Nanobody mutations against an actinomycete flavin reductase

The target is a flavin reductase from Actinomycetes, and the sequence used here may be one domain of it. Its site combines a long loop, which mixes nonpolar residues with arginines, and a neighboring helical surface.

Target sequence: MSRHGVPPVAVGPKMPSEHLPLRPLWLCRRCGQPWPCGAAKLALLAEYREVPVSLFLYLASCLHDAIDDLHRLNPSVTGSAAELFDRFLGWPARVACPPRA

Starting nanobody (VHH) sequence: QVQLQESGGGLVQAGGSLRLSCTTSGFTFSLDIVSWFRQAPGEEREFVGAIVWETDVTDYADSVKGRFTISRDNAKNTFYLQMNSLKTEDTAVYYCAKTTLAEIFGPRSAFKYWGQGTQVTVSS

Structure prediction before any mutation:
């Protein structure tokens, strides 16, 4: 379904839509922790449970934007690409997606 | 070494304004982000807004956007939270906090340096 390639706008779980990224700092709008925070991860897993490829595509787009934002904020003091990759893309694989298993 | 002290809290009527100050010590160019948080009784601490020291880029929680403004005065090592159009739901202890860009990369979940907080009470 083509609409699954973008974040859904549905009124899904009451999980906090407020746990969204706040650019350019990539802090959580609700709790201020580095996004995705624990609550954001739970919300994303619930929202994308039937479309796990769409979750990875969304997070990859977020990673790209985060790298770009950090380079604009401080070109000479950026974190390692591996740490950003792990932060954005490393965690969904570690929690295993049951529909694929 | 890094120390934060909030001031300027108090009692204010709804619709009013208040300016909070966060005076910092310890050298700040290794601490890239100053943020304001608040915590009402019985609730979790919530994000209010942040400013990037080098660029003055600011971001705000949706609940305060358009009403609150963060600014800084480098000569005084002070950051401000200007709160306008205050509502009773803005009643909380307000904290300033500092962190670095490194916090965005890791599993660290909290700002490293915090003030002791200042009470803001908005009466109807």
């Amino acid at each position: 379904m083509s609409r699954h390639g973008v974040p859904p706008v549905a009124v899904g779980p009451k999980m906090p839509s407020e746990h969204l990224p706040l650019r350019p700092l990539w802090l959580c709008r609700r709790c201020g922790q580095p996004w995705p925070c624990g609550a954001a991860k739970l919300a994303l897993l619930a929202e994308y449970r039937e479309v796990p490829v769409s979750l990875f595509l969304y997070l990859a787009s977020c990673l790209h934007d985060a790298i770009d934002d950090l380079h604009r904020l401080n070109p000479s003091v950026t974190g390692s690409a591996a740490e950003l990759f792990d932060r954005f893309l490393g965690w969904p694989a570690r929690v295993a997606c049951p529909p694929r298993a | 070494q890094v120390q934060l002290q909030e001031s300027g809290g108090g009692l204010v009527q709804a619709g009013g304004s208040l300016r909070l100050s966060c005076t910092t010590s310890g050298f700040t160019f290794s601490l890239d982000i100053v943020s304001w948080f608040r915590q009402a009784p019985g609730e979790e601490r919530e994000f209010v807004g942040a400013i990037v020291w080098e660029t003055d880029v600011t971001d705000y929680a949706d609940s305060v956007k358009g009403r609150f403004t963060i600014s800084r005065d480098n000569a005084k090592n002070t950051f401000y939270l200007q709160m306008n159009s205050l509502k009773t739901e803005d009643t909380a202890v307000y904290y300033c906090a500092k962190t670095t860009l490194a916090e965005i990369f890791g599993p660290r979940s909290a700002f490293k340096y915090w003030g002791q907080g200042t009470q803001v009470t908005v009466s109807s």

All structures and binding outcomes here are computational estimates, and none has been measured. Residues are numbered sequentially along each chain, not by an antibody scheme.

The target's loop runs from L22 to P34, and its helices contribute residues including L70, L73, L84 and R87. The starting nanobody meets the loop with its framework and all three variable loops (CDRs), while CDR3 also reaches the helices. Each design is made from and compared with the reference, the best design so far, which is initially the starting sequence. Mutations are always in the binder.

What does D59L in CDR2 do?

Result: It is predicted to strengthen binding greatly and becomes the reference. Aspartate touches only target L22, whereas leucine lies along target L22, R23, P24 and L25. A nonpolar side chain probably suits this leucine- and proline-rich stretch better than a charge that must shed water.

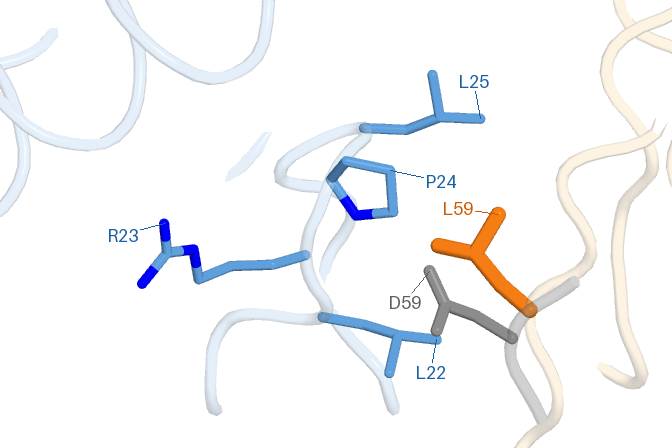
Binder D59L beside target L22, R23, P24 and L25, with the old side chain gray, the new one orange and target residues blue. Each close-up shows one of several predicted models, with close polar atoms joined by dashes; a bond that most other predictions lack is treated as absent in the text.

How does F105L+F111Q in CDR3 fare?

Result: The pair is predicted to be very harmful. In the reference, binder F105 rests against target L25, W26, L70 and L84, and binder F111 against target L27. The mutant cannot be placed reliably, so its contacts are unknown. Lost aromatic packing is a plausible cause, but neither mutation can be singled out.

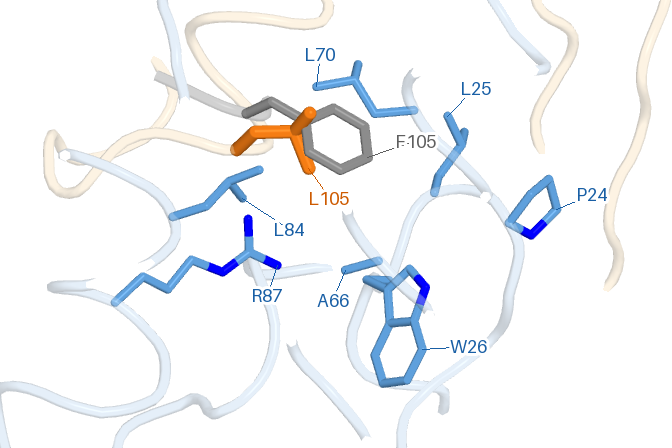
Binder F105L with target residues including L25, W26, L70 and L84.

What happens with L59H in CDR2?

Result: Binding is predicted to weaken sharply. Of the target stretch from L22 to L25, histidine keeps only P24, and binder V57 loses its own contact with that proline. A flat, polar ring seems a poor substitute for leucine here.

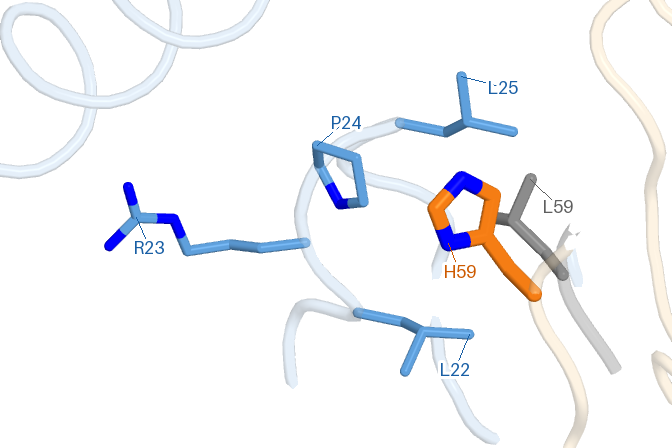
Binder L59H beside target L22, R23, P24 and L25.

What is the effect of L59F+L101N, in CDR2 and CDR3?

Result: This design is predicted to weaken binding greatly. It replaces the leucine against target L22 to L25 and the one against target L70 and L73, and no dependable bound arrangement emerges. Extra bulk at the loop, new polarity at the helix, or both could be responsible.

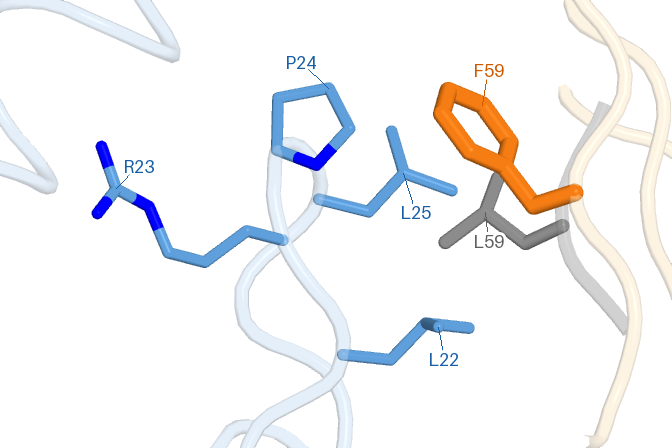
Binder L59F with target L22, R23, P24 and L25.

How does S109H in CDR3 compare with the reference?

Result: It is predicted to be harmless but offers no gain, so serine stays. Both side chains touch target P34, and the larger ring finds no new partner.

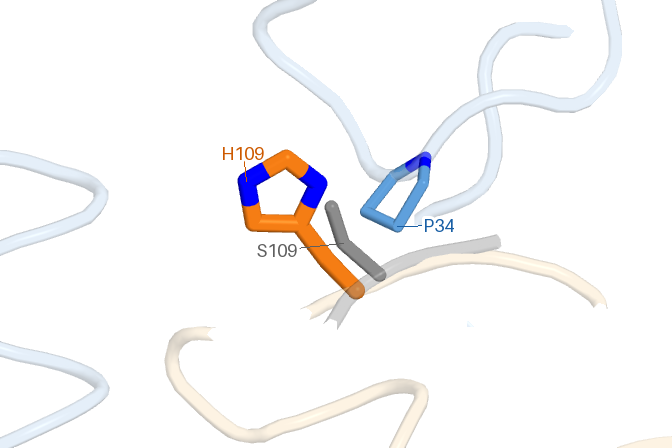
Binder S109H next to target P34.

What follows from I104D+F111N in CDR3?

Result: A large loss of binding is predicted. Both original side chains contact target L27, and the backbone of binder I104 hydrogen-bonds to target R87. The mutant has no trustworthy placement. Polar replacements probably cover the target leucine poorly, though their separate effects are unknown.

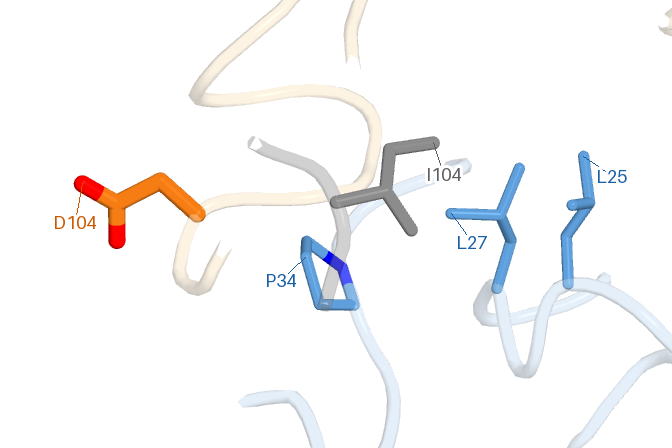
Binder I104D, laid onto the earlier design's pose, with target L25, L27 and P34.

What does I33L+F105W, in CDR1 and CDR3, do?

Result: The combination is predicted to weaken binding. Binder residue 33 touches target L25 either way. Tryptophan keeps target L70 and L84 but gives up L25 and W26. Binder L101 also leaves target L70 and L73, and binder S109 leaves target P34. The bigger ring may displace CDR3, although I33L could contribute.

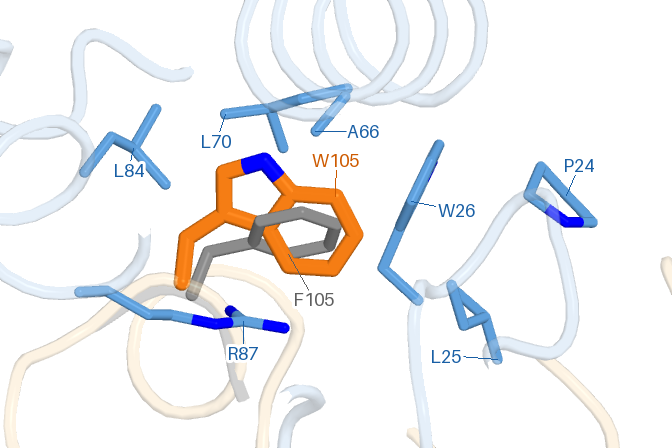
Binder F105W with target residues including L25, W26, L70 and L84.

How does L59F fare on its own?

Result: It is predicted to be very harmful. Phenylalanine retains target P24 and L25 but loses L22 and R23, while binder V52 and V57 part from target L25 and P24, respectively. Being nonpolar is apparently insufficient here, and size and shape probably matter too.

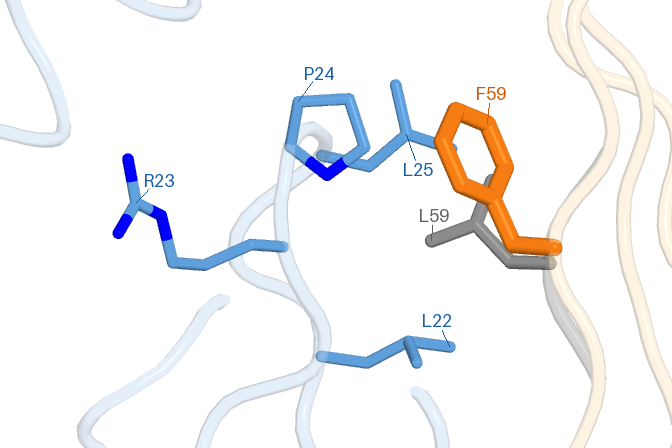
Binder L59F beside target L22, R23, P24 and L25.

What happens with A110M in CDR3?

Result: Predicted binding is essentially unchanged, and the reference stands. Alanine only grazes target Q33, and methionine finds no consistent partner. Binder F47 gains a contact with target C31, without evident benefit.

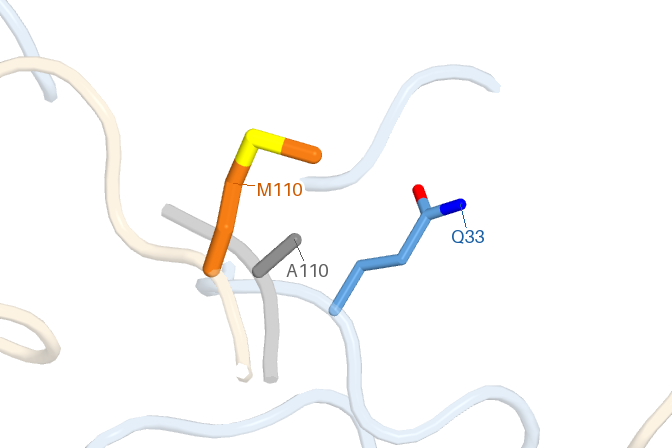
Binder A110M near target Q33.

What is the effect of I104K in CDR3?

Result: Lysine is predicted to weaken binding severely. Isoleucine sits against target L27 with its backbone bonded to target R87, whereas the mutant's position on the target is uncertain. As may be true of aspartate, a charge probably fits badly against this nonpolar patch.

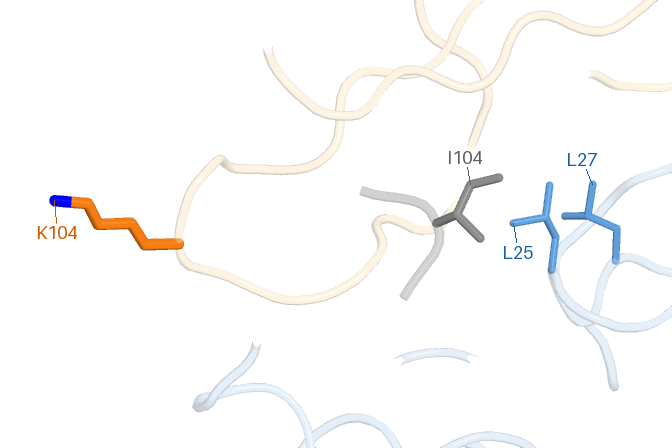
Binder I104K, laid onto the earlier design's pose, with target L25 and L27.

How does V34I+S109R, in CDR1 and CDR3, compare?

Result: The pair is predicted to be helpful, and both mutations join D59L in the reference. Arginine keeps serine's contact with target P34, reaches target R87 and forms a salt bridge with target D86. Binder residue 34 has no lasting target contact in either form. The salt bridge is a plausible explanation, but an indirect effect of V34I cannot be excluded.

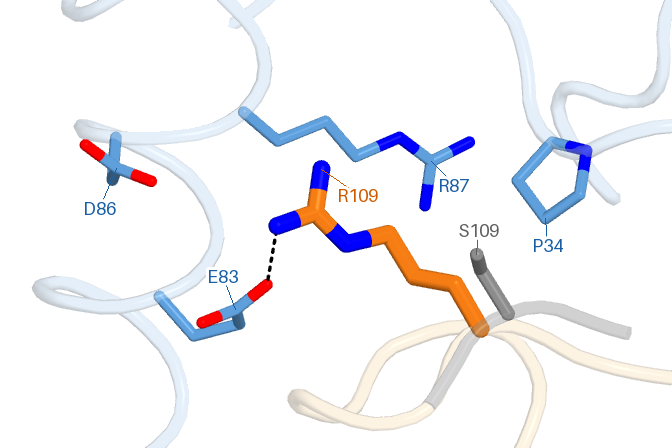
Binder S109R with target P34, E83, D86 and R87.

What does L59D, restoring the starting residue, do in this reference?

Result: The reversal is predicted to weaken binding greatly. Aspartate touches target L22, P24 and L25, just as leucine now does, though binder F47 loses target R29. The contacts explain little of so large a change, which may reflect the cost of burying a charge.

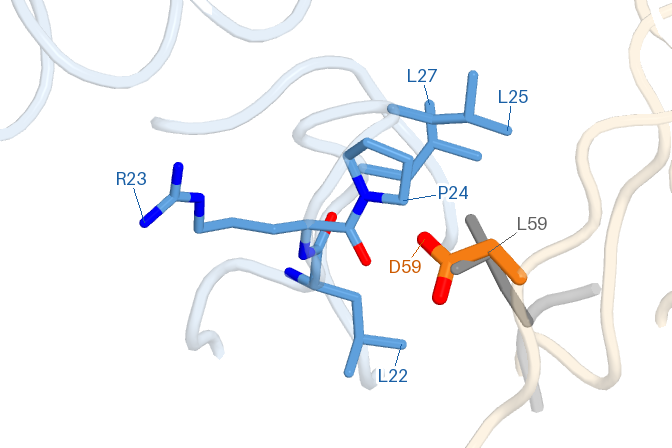
Binder L59D with target L22 to L25 and L27.

What follows from L31K+I104L, in CDR1 and CDR3?

Result: This design is predicted to be harmless, with no real gain, and is not carried forward. Binder residue 31 touches target N74 either way. Leucine at 104 preserves the contact with target L27 and the backbone bond to target R87, and adds target L25 and P34. The mutations may each be neutral or may offset one another.

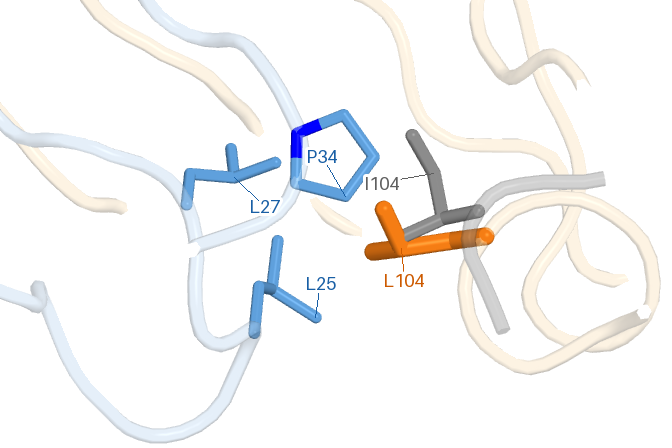
Binder I104L beside target L25, L27 and P34.

How does F111S in CDR3 fare?

Result: It is predicted to be harmful. Phenylalanine covers target L27, while serine makes no stable target contact, probably because it is too short and polar. A new contact between binder F105 and target L73 does not make up the difference.

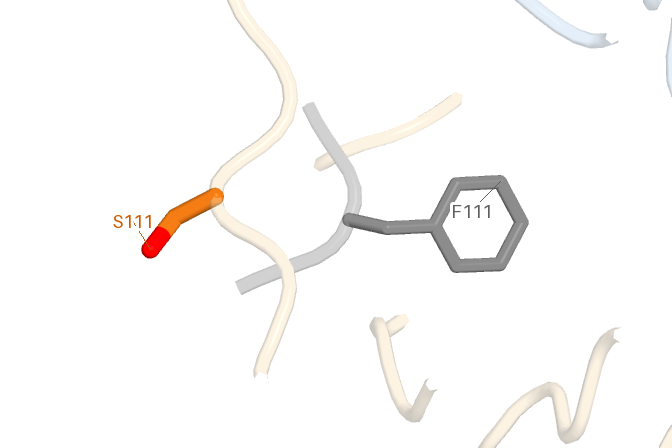
Binder F111S, with the old binder laid onto the new pose and no target residue close enough to draw.

What about F111R at the same position?

Result: Binding is predicted to weaken greatly. Arginine fails to hold target L27 or any other partner, and binder F47 loses target R29. Length evidently does not replace a nonpolar ring, and a positive charge may be unwelcome near this arginine-rich loop.

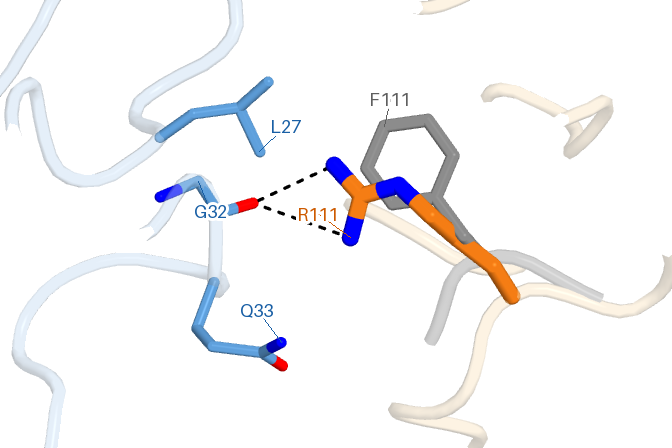
Binder F111R with target L27, G32 and Q33.

What is the effect of L59R+L101G, in CDR2 and CDR3?

Result: Together they are predicted to be very harmful. Binder L59 normally meets target L22, P24 and L25, and binder L101 meets target L70 and L73. No reliable complex is obtained for the mutant. Adding a charge at one patch and removing a side chain at the other could both cost nonpolar packing.

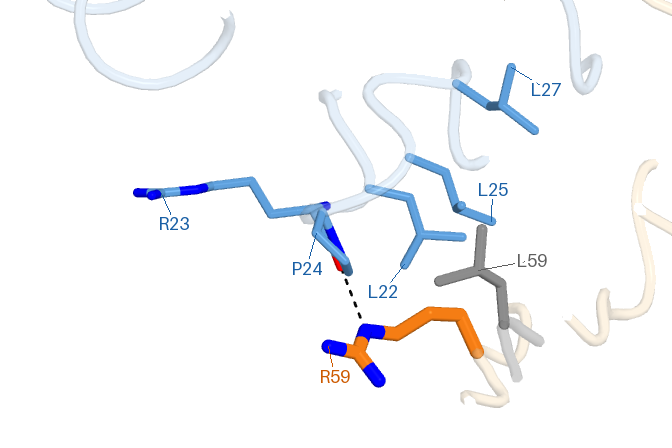
Binder L59R with target L22 to L25 and L27.

What does I104L+R108G in CDR3 do?

Result: It is predicted to strengthen binding, and both mutations enter the reference. Leucine again adds target L25 and P34 while keeping L27 and the backbone bond to R87. Neither arginine nor glycine at binder position 108 steadily touches the target. Glycine might let CDR3 settle differently, but the credit cannot be divided, especially as I104L brings no gain alongside L31K.

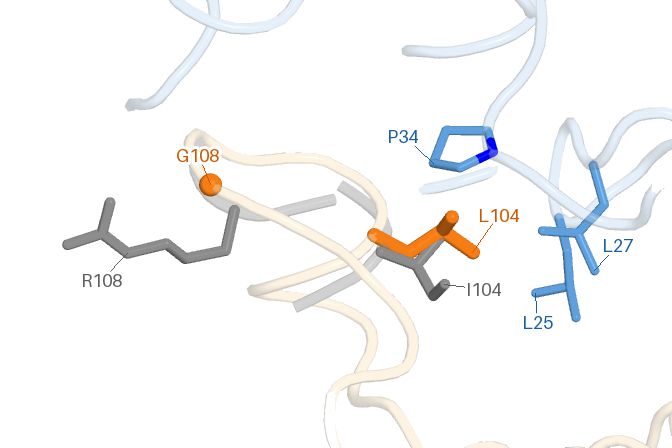
Binder I104L+R108G with target L25, L27 and P34.

How does F111T in CDR3 compare?

Result: Threonine is predicted to weaken binding. The contact with target L27 disappears without a replacement, and binder P107 loses target E83. Like serine and arginine, threonine probably lacks the broad nonpolar face that suits this position.

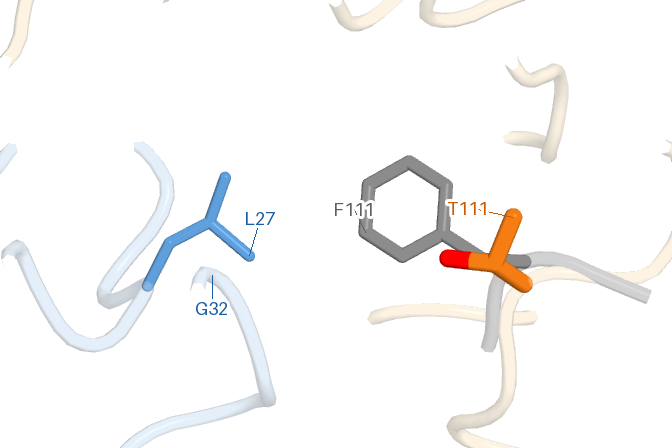
Binder F111T near target L27 and G32.

The best design overall is V34I+D59L+I104L+R108G+S109R. It is predicted to bind far more strongly than the starting nanobody, and its interface is modelled with confidence.

Final sequence: QVQLQESGGGLVQAGGSLRLSCTTSGFTFSLDIISWFRQAPGEEREFVGAIVWETDVTLYADSVKGRFTISRDNAKNTFYLQMNSLKTEDTAVYYCAKTTLAELFGPGRAFKYWGQGTQVTVSS

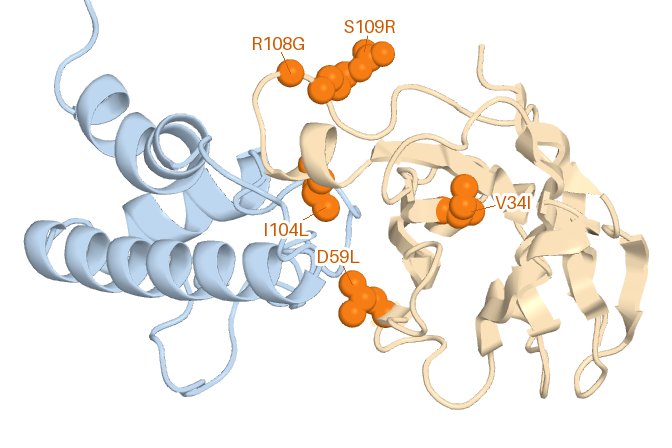
The whole final complex, with the target pale blue, the binder pale orange and side chains that differ from the start as orange spheres.

Against this target, the predictions favor well-fitted nonpolar side chains over the loop and adjoining helices. The clearest preference is leucine at binder position 59, against target L22, P24 and L25. Phenylalanine at 111, over target L27, also outperforms each replacement tried. Position 104 suits leucine or isoleucine, with its backbone bonded to target R87. Binder F105 spans the target's loop and helices, and binder L101 covers target L70 and L73, although the evidence for both comes from paired mutations.

Binder F37, F47, V52 and V57 also line the target loop, and binder D62 forms a salt bridge with target R29, but alternatives there are untested. The predictions favor V34I+S109R and I104L+R108G as pairs. The salt bridge from binder R109 is not among the final modelled contacts, so it should not be treated as essential. Binder positions 31, 109 and 110 appear more tolerant of change.

The predictions argue against charged or aromatic side chains at binder position 59, a charge at 104, and small polar or charged residues at 111. More tentatively, they favor leaving L101 and F105 as they are.